Designing a minibinder for a nucleotidyltransferase domain

A phenylalanine projects from a helix at this binding site, with a tyrosine beside it, charged residues around it and a β-strand nearby. The site belongs to our target, a nucleotidyltransferase domain-containing protein from a Phycisphaerales bacterium.

Target sequence: MHPLIAEKLGQIQALCRRHAVARLWLIGSGAEGSSFDPSRSDVDFVVEFLPEAMSMPRHPYFDLLAEFERLLGRKVDLISESAIENRYFRRAVESTKVAVYAAA

Starting binder, 79 residues: QALLAESRVVARRSRARGRREALLEARRYADGSIRGAILLIEYLPDGRARVYPRIRDYDSVEEAVRDFERIAAAFLAEQ

Predicted complex (target, then binder):
Amino acid sequence: MHPLIAEKLGQIQALCRRHAVARLWLIGSGAEGSSFDPSRSDVDFVVEFLPEAMSMPRHPYFDLLAEFERLLGRKVDLISESAIENRYFRRAVESTKVAVYAAA
Amino acid sequence: QALLAESRVVARRSRARGRREALLEARRYADGSIRGAILLIEYLPDGRARVYPRIRDYDSVEEAVRDFERIAAAFLAEQ
């Protein structure tokens, strides 16, 4: 995990609690660390939401995405695990996936 | 960097048919770029839902809306 992301881990977890997140994983260069370029790399997450996300007036995905981008100062890819259909992308996710949040 | 991450909503759309719903929220970033977040939602008989988010980059709000309409139409027609 790259230090830029690790230093904000508590704030990432707080946003997850506020937005009905069940689990969050860091993937890609941010999870690997050494290939992450602080001047240009995006941050990639895989997310799973709690069922209560569907009871909200607006699905929390949108606000969570915007809040992560604001917190991290860069664009964020926020991917649903259930929507990973590309075999090559799924393999890359499984090889780099680092758990960063799980709801109690 | 915070300036590049600042964005505002420039479009919202929704379509629904049967047990499926599609949502768009498009944002313009400080550098002028457009990102569309698209949620494809399938409601299951047992009360659960599956959510398939997609993020795509666009040159304009109009392009984002057109792409959303195409994606939503296909998703809603698969029932």

Every structure and outcome here is a computed prediction, and nothing rests on a binding measurement.

The binder starts with its second and third strands against the target helix bearing Y61 and F62, and its fourth strand beside target S80. Each step makes one or more substitutions in the incumbent, the best design so far. Residues belong to the binder unless identified as the target's.

Step 1. Q: What do E25I and V51A do to the starting design? A: It ranks far lower, and no reliable bound arrangement is predicted. In the incumbent, E25 on the second strand forms a salt bridge with target R58 and lies against target F62, while V51 on the fourth makes backbone hydrogen bonds to target S80 and S82. Isoleucine removes a charge and alanine favors strands less than valine does, so either could contribute.

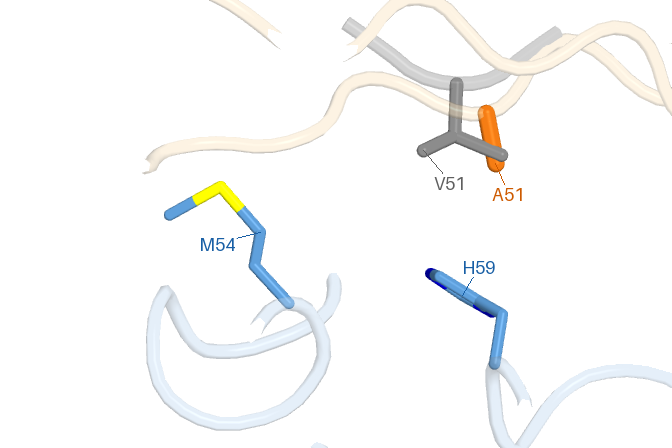
V51A is shown near target M54 and H59, with the old side chain gray, the new one orange and target residues blue. Only one of the repeated predictions is pictured each time, with dashes for its possible hydrogen bonds; the discussion ignores those that don't recur across predictions.

Step 2. Q: How does L24I, on the second strand, fare? A: The rank is essentially unchanged, and the incumbent stays. Leucine and isoleucine both only graze target F62, so moving the branch point of this hydrophobic side chain probably alters little that the target can sense.

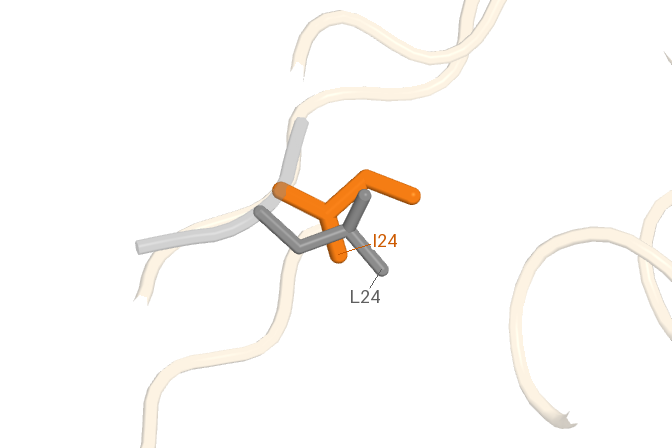
L24I is shown with no target residue close enough to draw.

Step 3. Q: What follows from Q1N, V10A and R19D together? A: The variant ranks about level and is set aside. The shorter asparagine gives up the hydrogen bond from Q1 to target R74, while positions 10 and 19 have no lasting target contact before or after. Some packing by A5 and Y29 also disappears. The hydrogen bond at the binder's tip appears dispensable.

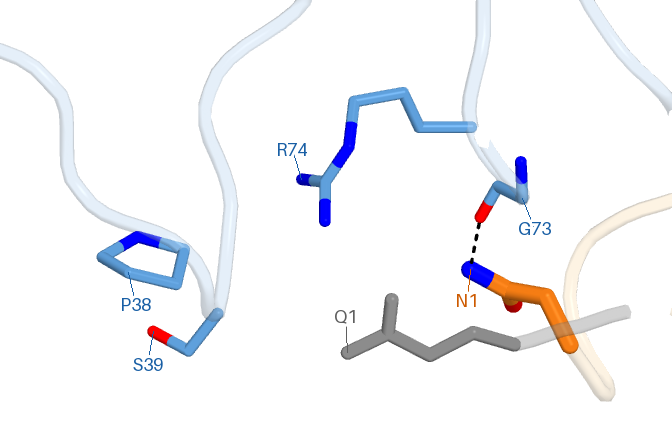
Q1N is shown with target P38, S39, G73 and R74.

Step 4. Q: Suppose we combine R12L with E25N? A: The result is far inferior by the score, with no dependable placement on the target. R12, on the first strand, sits near the like-charged target R58, so leucine might be expected to relieve repulsion. Neutral asparagine, however, cannot preserve the salt bridge from E25 to that same arginine. This loss is a plausible cause, though the pair does not isolate it.

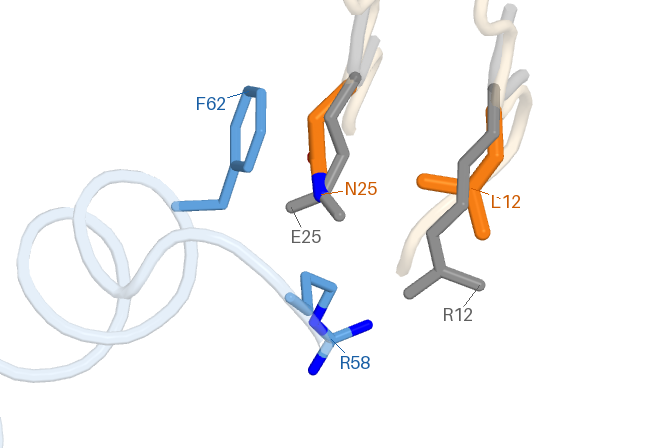
E25N and R12L are shown beside target R58 and F62.

Step 5. Q: And E25L by itself? A: It ranks far lower, again without a convincing complex. Here one substitution is responsible. Leucine could in principle cover target F62, but offers no charge to target R58. Glutamate seems to suit this spot because it serves both, with methylene groups for the ring and a carboxylate for the arginine. That reading also fits the isoleucine and asparagine variants.

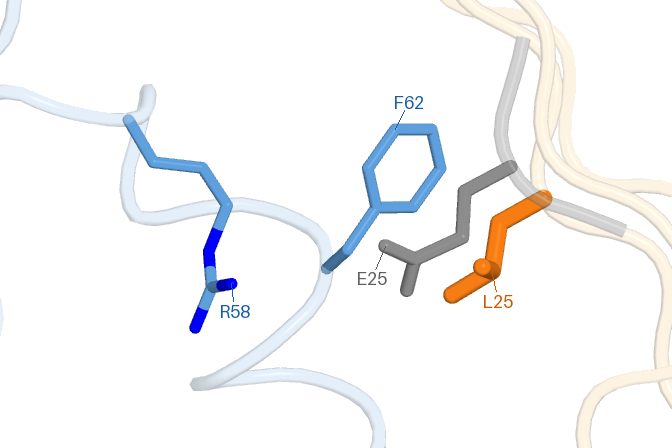
E25L is shown beside target R58 and F62.

Step 6. Q: What does P53A do on the fourth strand? A: It ranks higher and becomes the incumbent. Proline rests against target Y61 and S80, and alanine keeps the tyrosine contact. Elsewhere, A5 gains packing with target R74, and R35 no longer sits close to the positive charge of target K75. Proline restricts the backbone and lacks an amide hydrogen, so alanine may let this strand settle more easily beside the target's.

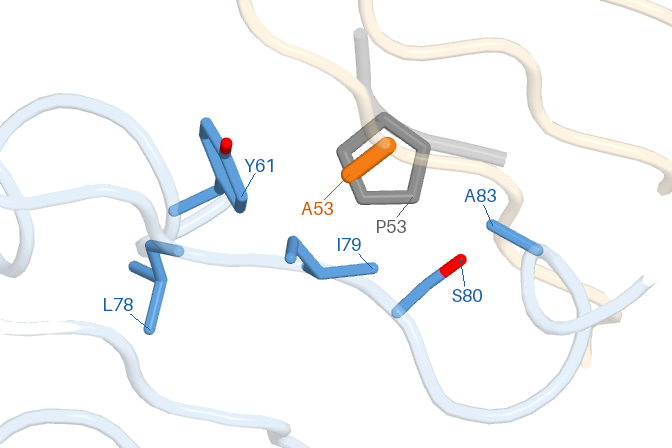
P53A is shown among target Y61, L78, I79, S80 and A83.

Step 7. Q: Where do A5G and Y52D take the design? A: It is superior by the score, and both substitutions are carried forward. In the opening loop, glycine trades alanine's packing against target E69, G73 and R74 for glancing contacts. On the fourth strand, aspartate exchanges tyrosine's packing against target A83 for a hydrogen bond to target S82, while V51 loses its backbone bond to target S80. A polar partner may suit that serine, but the credit cannot be divided.

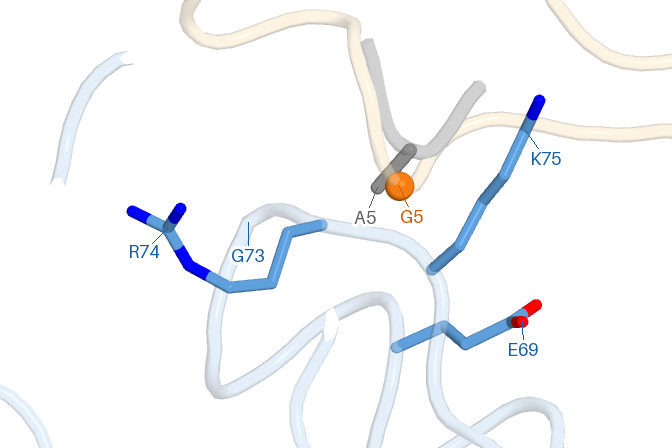
A5G is shown with target E69, G73, R74 and K75.

Step 8. Q: What about Q1N alone? A: The rank hardly moves, so glutamine stays. Either amide merely brushes target G73, consistent with a chain end that contributes little. V51 regains its backbone hydrogen bond to target S80, without evident benefit.

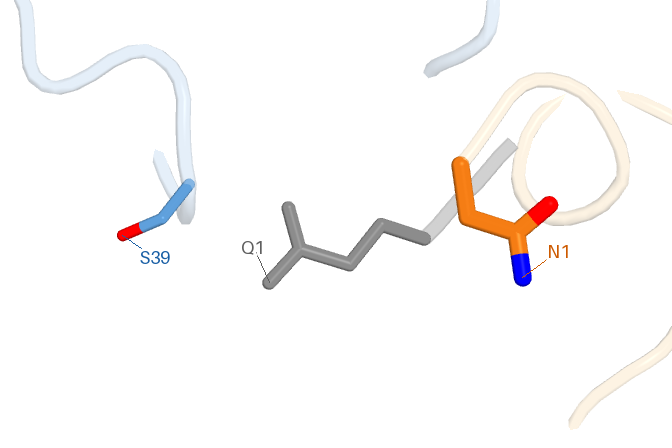
Q1N is shown near target S39.

Step 9. Q: How do L39A and R54E compare with the incumbent? A: The pair ranks lower. L39, on the third strand, spans target H59, Y61 and F62, whereas alanine reaches only the phenylalanine. Position 54 goes from light contacts to packing against target F89 and a hydrogen bond to the backbone of target R90. I41 and V51 pick up target H59, and a backbone bond to target S80 is gained by V51 but lost by A53. Poorer coverage of the aromatic cluster may outweigh the gains, although R54E could share the blame.

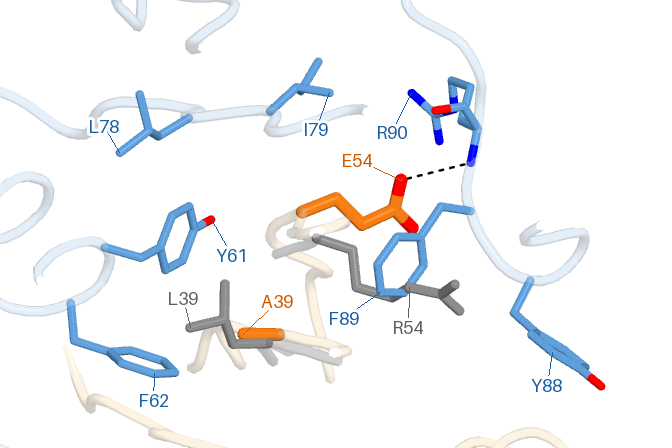
R54E and L39A are shown with target residues including Y61, F62, F89 and R90.

Step 10. Q: What happens with R35Q, Y43K and A53K? A: The design is far inferior by the score and cannot be placed with confidence. In the incumbent, R35 forms salt bridges with target D42 and D77, and Y43 leans on target M54. A53 by now nestles against target Y61 and I79 and bonds through its backbone to target S80. Glutamine cannot form those salt bridges, and lysine at 53 may crowd the paired strands, but no single cause is established.

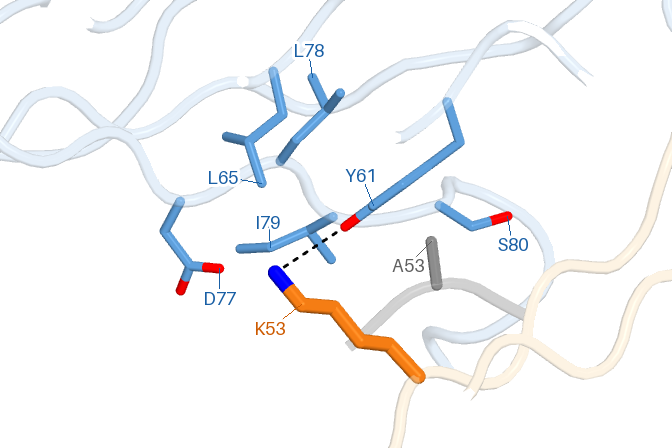
A53K is shown among target Y61, L65 and D77 through S80.

Step 11. Q: What is the effect of L4A in the opening loop? A: The two designs rank about equally, and leucine is retained. It only skims target S39, G73, R74 and K75, and alanine still skims the last three. So loosely held a side chain probably has little packing to lose.

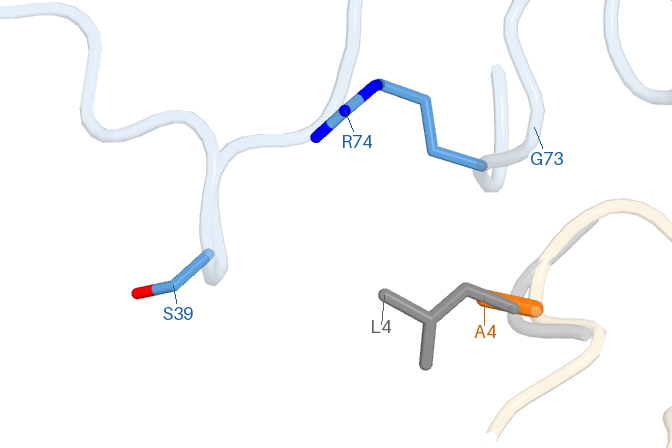
L4A is shown near target S39, G73 and R74.

Step 12. Q: How do R27I, R54M and I55K fare together? A: They rank far lower. The two arginines make only faint contacts, which dwindle or vanish on substitution. I55, on the fourth strand, fits against target L65, D77 and L78, and lysine keeps only the aspartate contact. Putting a charge where two leucines offer a hydrophobic surface is the likeliest problem, though it is not tested alone. New packing between V51 and target H59 does not compensate.

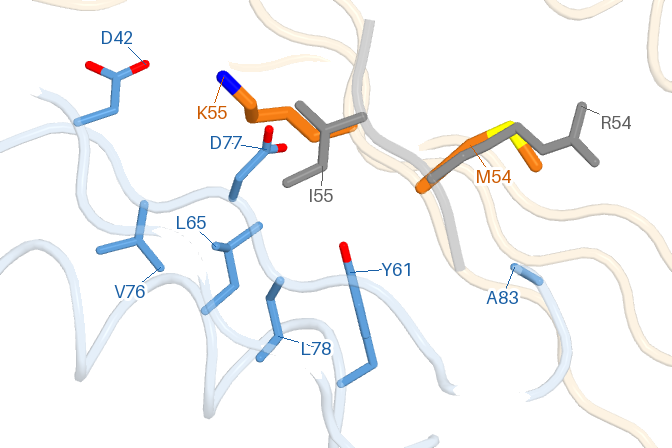
I55K and R54M are shown with target residues including Y61, L65, D77 and L78.

Step 13. Q: What comes of V9P, Y43H and A53P? A: The score shows no real difference, and the incumbent stands. Position 9 stays clear of the target, and histidine has less contact with target M54 than tyrosine does. Proline packs against target Y61, I79 and S80 but forfeits alanine's backbone bonds to that serine. Meanwhile V51 bonds to the serine, E6 gains a salt bridge with target R70, and D31 loses one with target K75. The gains may offset the cost of proline seen in step 6, so that cost seems to depend on context.

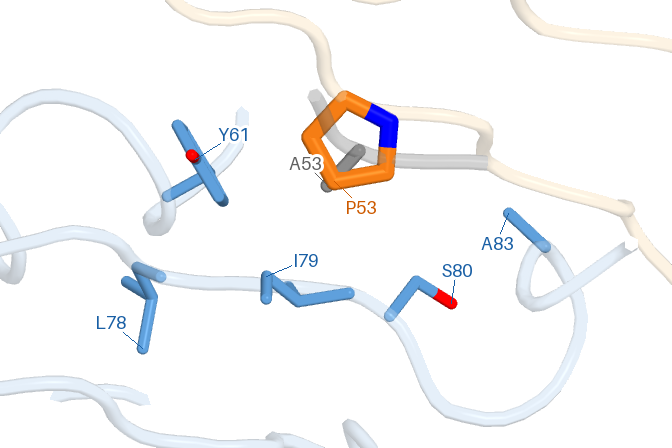
A53P is shown among target Y61, L78, I79, S80 and A83.

Step 14. Q: Suppose the substitutions are L4R, L24D and Y29F? A: The variant ranks far lower, with no trustworthy model of the complex. Y29, on the second strand, lies against target E69 and K75 and hydrogen-bonds to the glutamate, and phenylalanine lacks the hydroxyl for that bond. Aspartate at 24 could also unsettle the strand, while arginine at 4 brings positive charge toward target R74 and K75. Any of these might contribute.

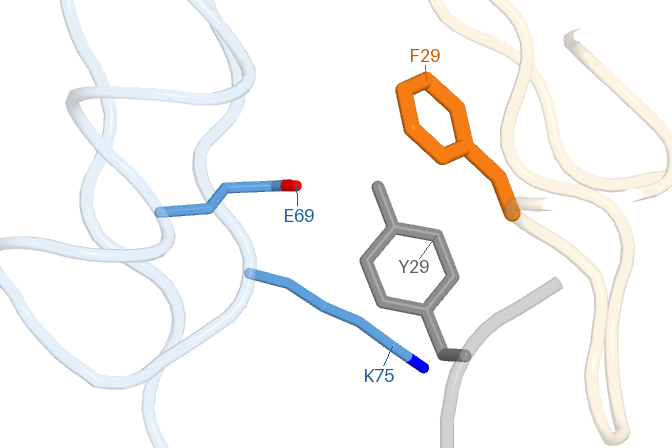
Y29F is shown with target E69 and K75, with the variant superimposed on the earlier design's pose.

Step 15. Q: What do Y43R, D52H and A53G bring? A: This design is superior by the score and takes over as incumbent. Arginine preserves the packing against target M54, histidine switches the hydrogen bond from target S82 to target E81, and glycine gives up side-chain packing while staying paired with the backbone of target S80. Nearby, V51 pairs with the backbone of target S82, R54 gains a backbone bond to target Y61, and R50 forms a salt bridge with target E85. R35 loses its bridge to target D77. A closer fit along the fourth strand plausibly explains the gain, which belongs to the three substitutions jointly.

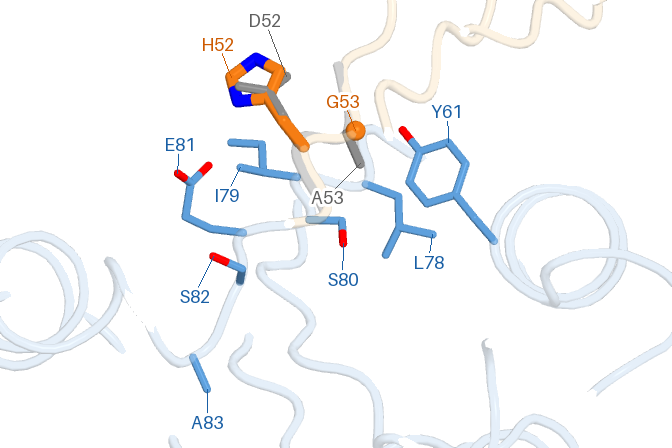
A53G and D52H are shown with target Y61 and L78 through A83.

Step 16. Q: Where do R12K, L39F and I55E leave the design? A: It ranks far below the incumbent, and its position on the target is uncertain. Lysine conserves the charge near target R58. Phenylalanine may be too bulky for leucine's place against target H59, Y61 and F62. Glutamate at 55 would face target L65 and L78 as well as the like-charged target D77. That echoes the suspected problem with lysine there, although neither charge is tested by itself.

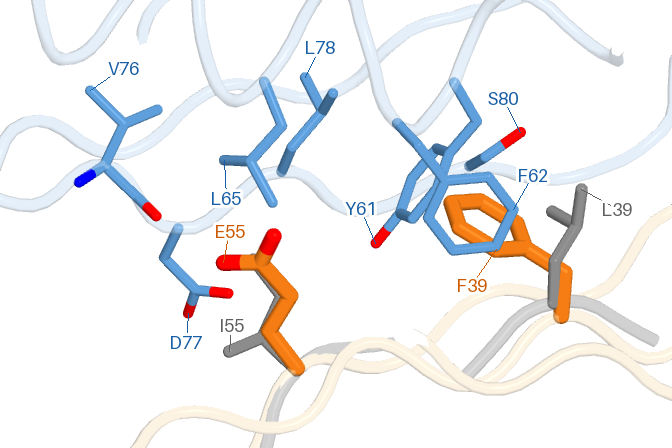
I55E and L39F are shown near target Y61, F62, L65, D77 and L78, with the variant superimposed on the earlier design's pose.

Step 17. Q: What about R27Q, D31N and R35K? A: By the score, the trio is far inferior. Position 27 merely shifts a light contact from target A66 to target E69. In the loop, asparagine loses the salt bridge that D31 makes with target K75. On the third strand, K35 still lies against that target lysine but lacks arginine's bridge to target D42. Losing two charge pairs probably outweighs a new backbone bond between L4 and target G73.

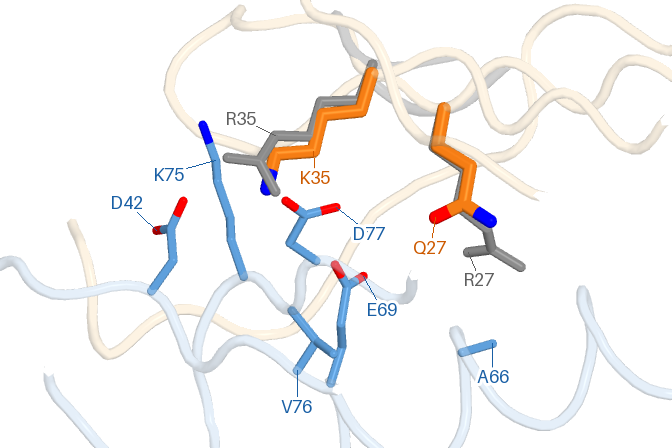
R35K and R27Q are shown with target residues including D42, A66, E69 and K75.

Step 18. Q: How do R27K and L39M fare? A: They rank on a par with the incumbent and are not adopted. Methionine covers target H59, Y61 and F62 as leucine does, suggesting that a flexible hydrophobic chain of similar size fits here. K27 replaces a faint contact with target A66 by a salt bridge with target E69, and V51 gains packing against target S82. The contacts do not explain why these additions bring no advantage.

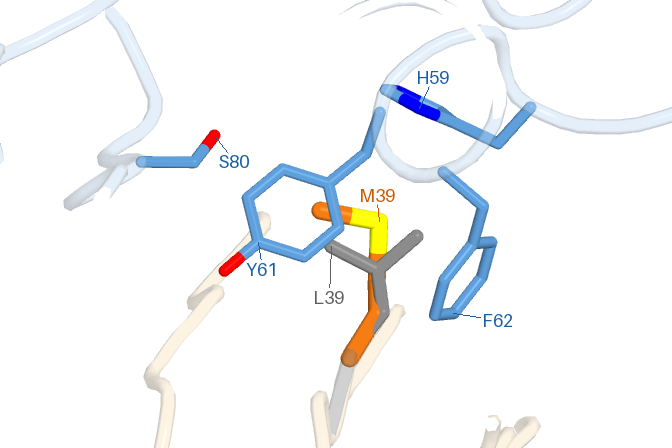
L39M is shown against target H59, Y61, F62 and S80.

The best design overall comes from step 15 and ranks far higher than the start, with a confidently predicted interface. It carries A5G, Y43R, Y52H and P53G.

Final binder: QALLGESRVVARRSRARGRREALLEARRYADGSIRGAILLIERLPDGRARVHGRIRDYDSVEEAVRDFERIAAAFLAEQ

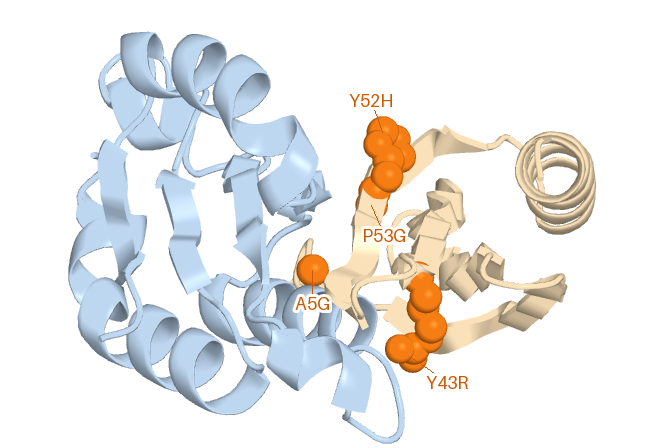
The whole final complex is shown with the target pale blue, the binder pale orange and side chains that differ from the start as orange spheres.

What, then, does this target want from a binder? The predictions most clearly favor glutamate at 25, which meets both target R58 and target F62. On the evidence of combined substitutions, they also favor a medium-sized hydrophobic residue such as leucine or methionine at 39 for the aromatic cluster, and isoleucine at 55 for target L65 and L78. Around these, the favored design keeps matched polar partners: Y29 for target E69, D31 for target K75 and R35 for target D42.

Along the fourth strand, the predictions favor backbone pairing with target S80 and S82, with a small residue at 53 and a hydrogen-bonding side chain at 52. Asparagine at 1, alanine at 4 and isoleucine at 24 make little difference. For predicted binding, avoid removing the charge at 25. With less certainty about the individual causes, also avoid a charge at 55, lysine at 53, a much smaller or bulkier residue at 39, and conservative-looking swaps that strip away the polar contacts at 29, 31 and 35.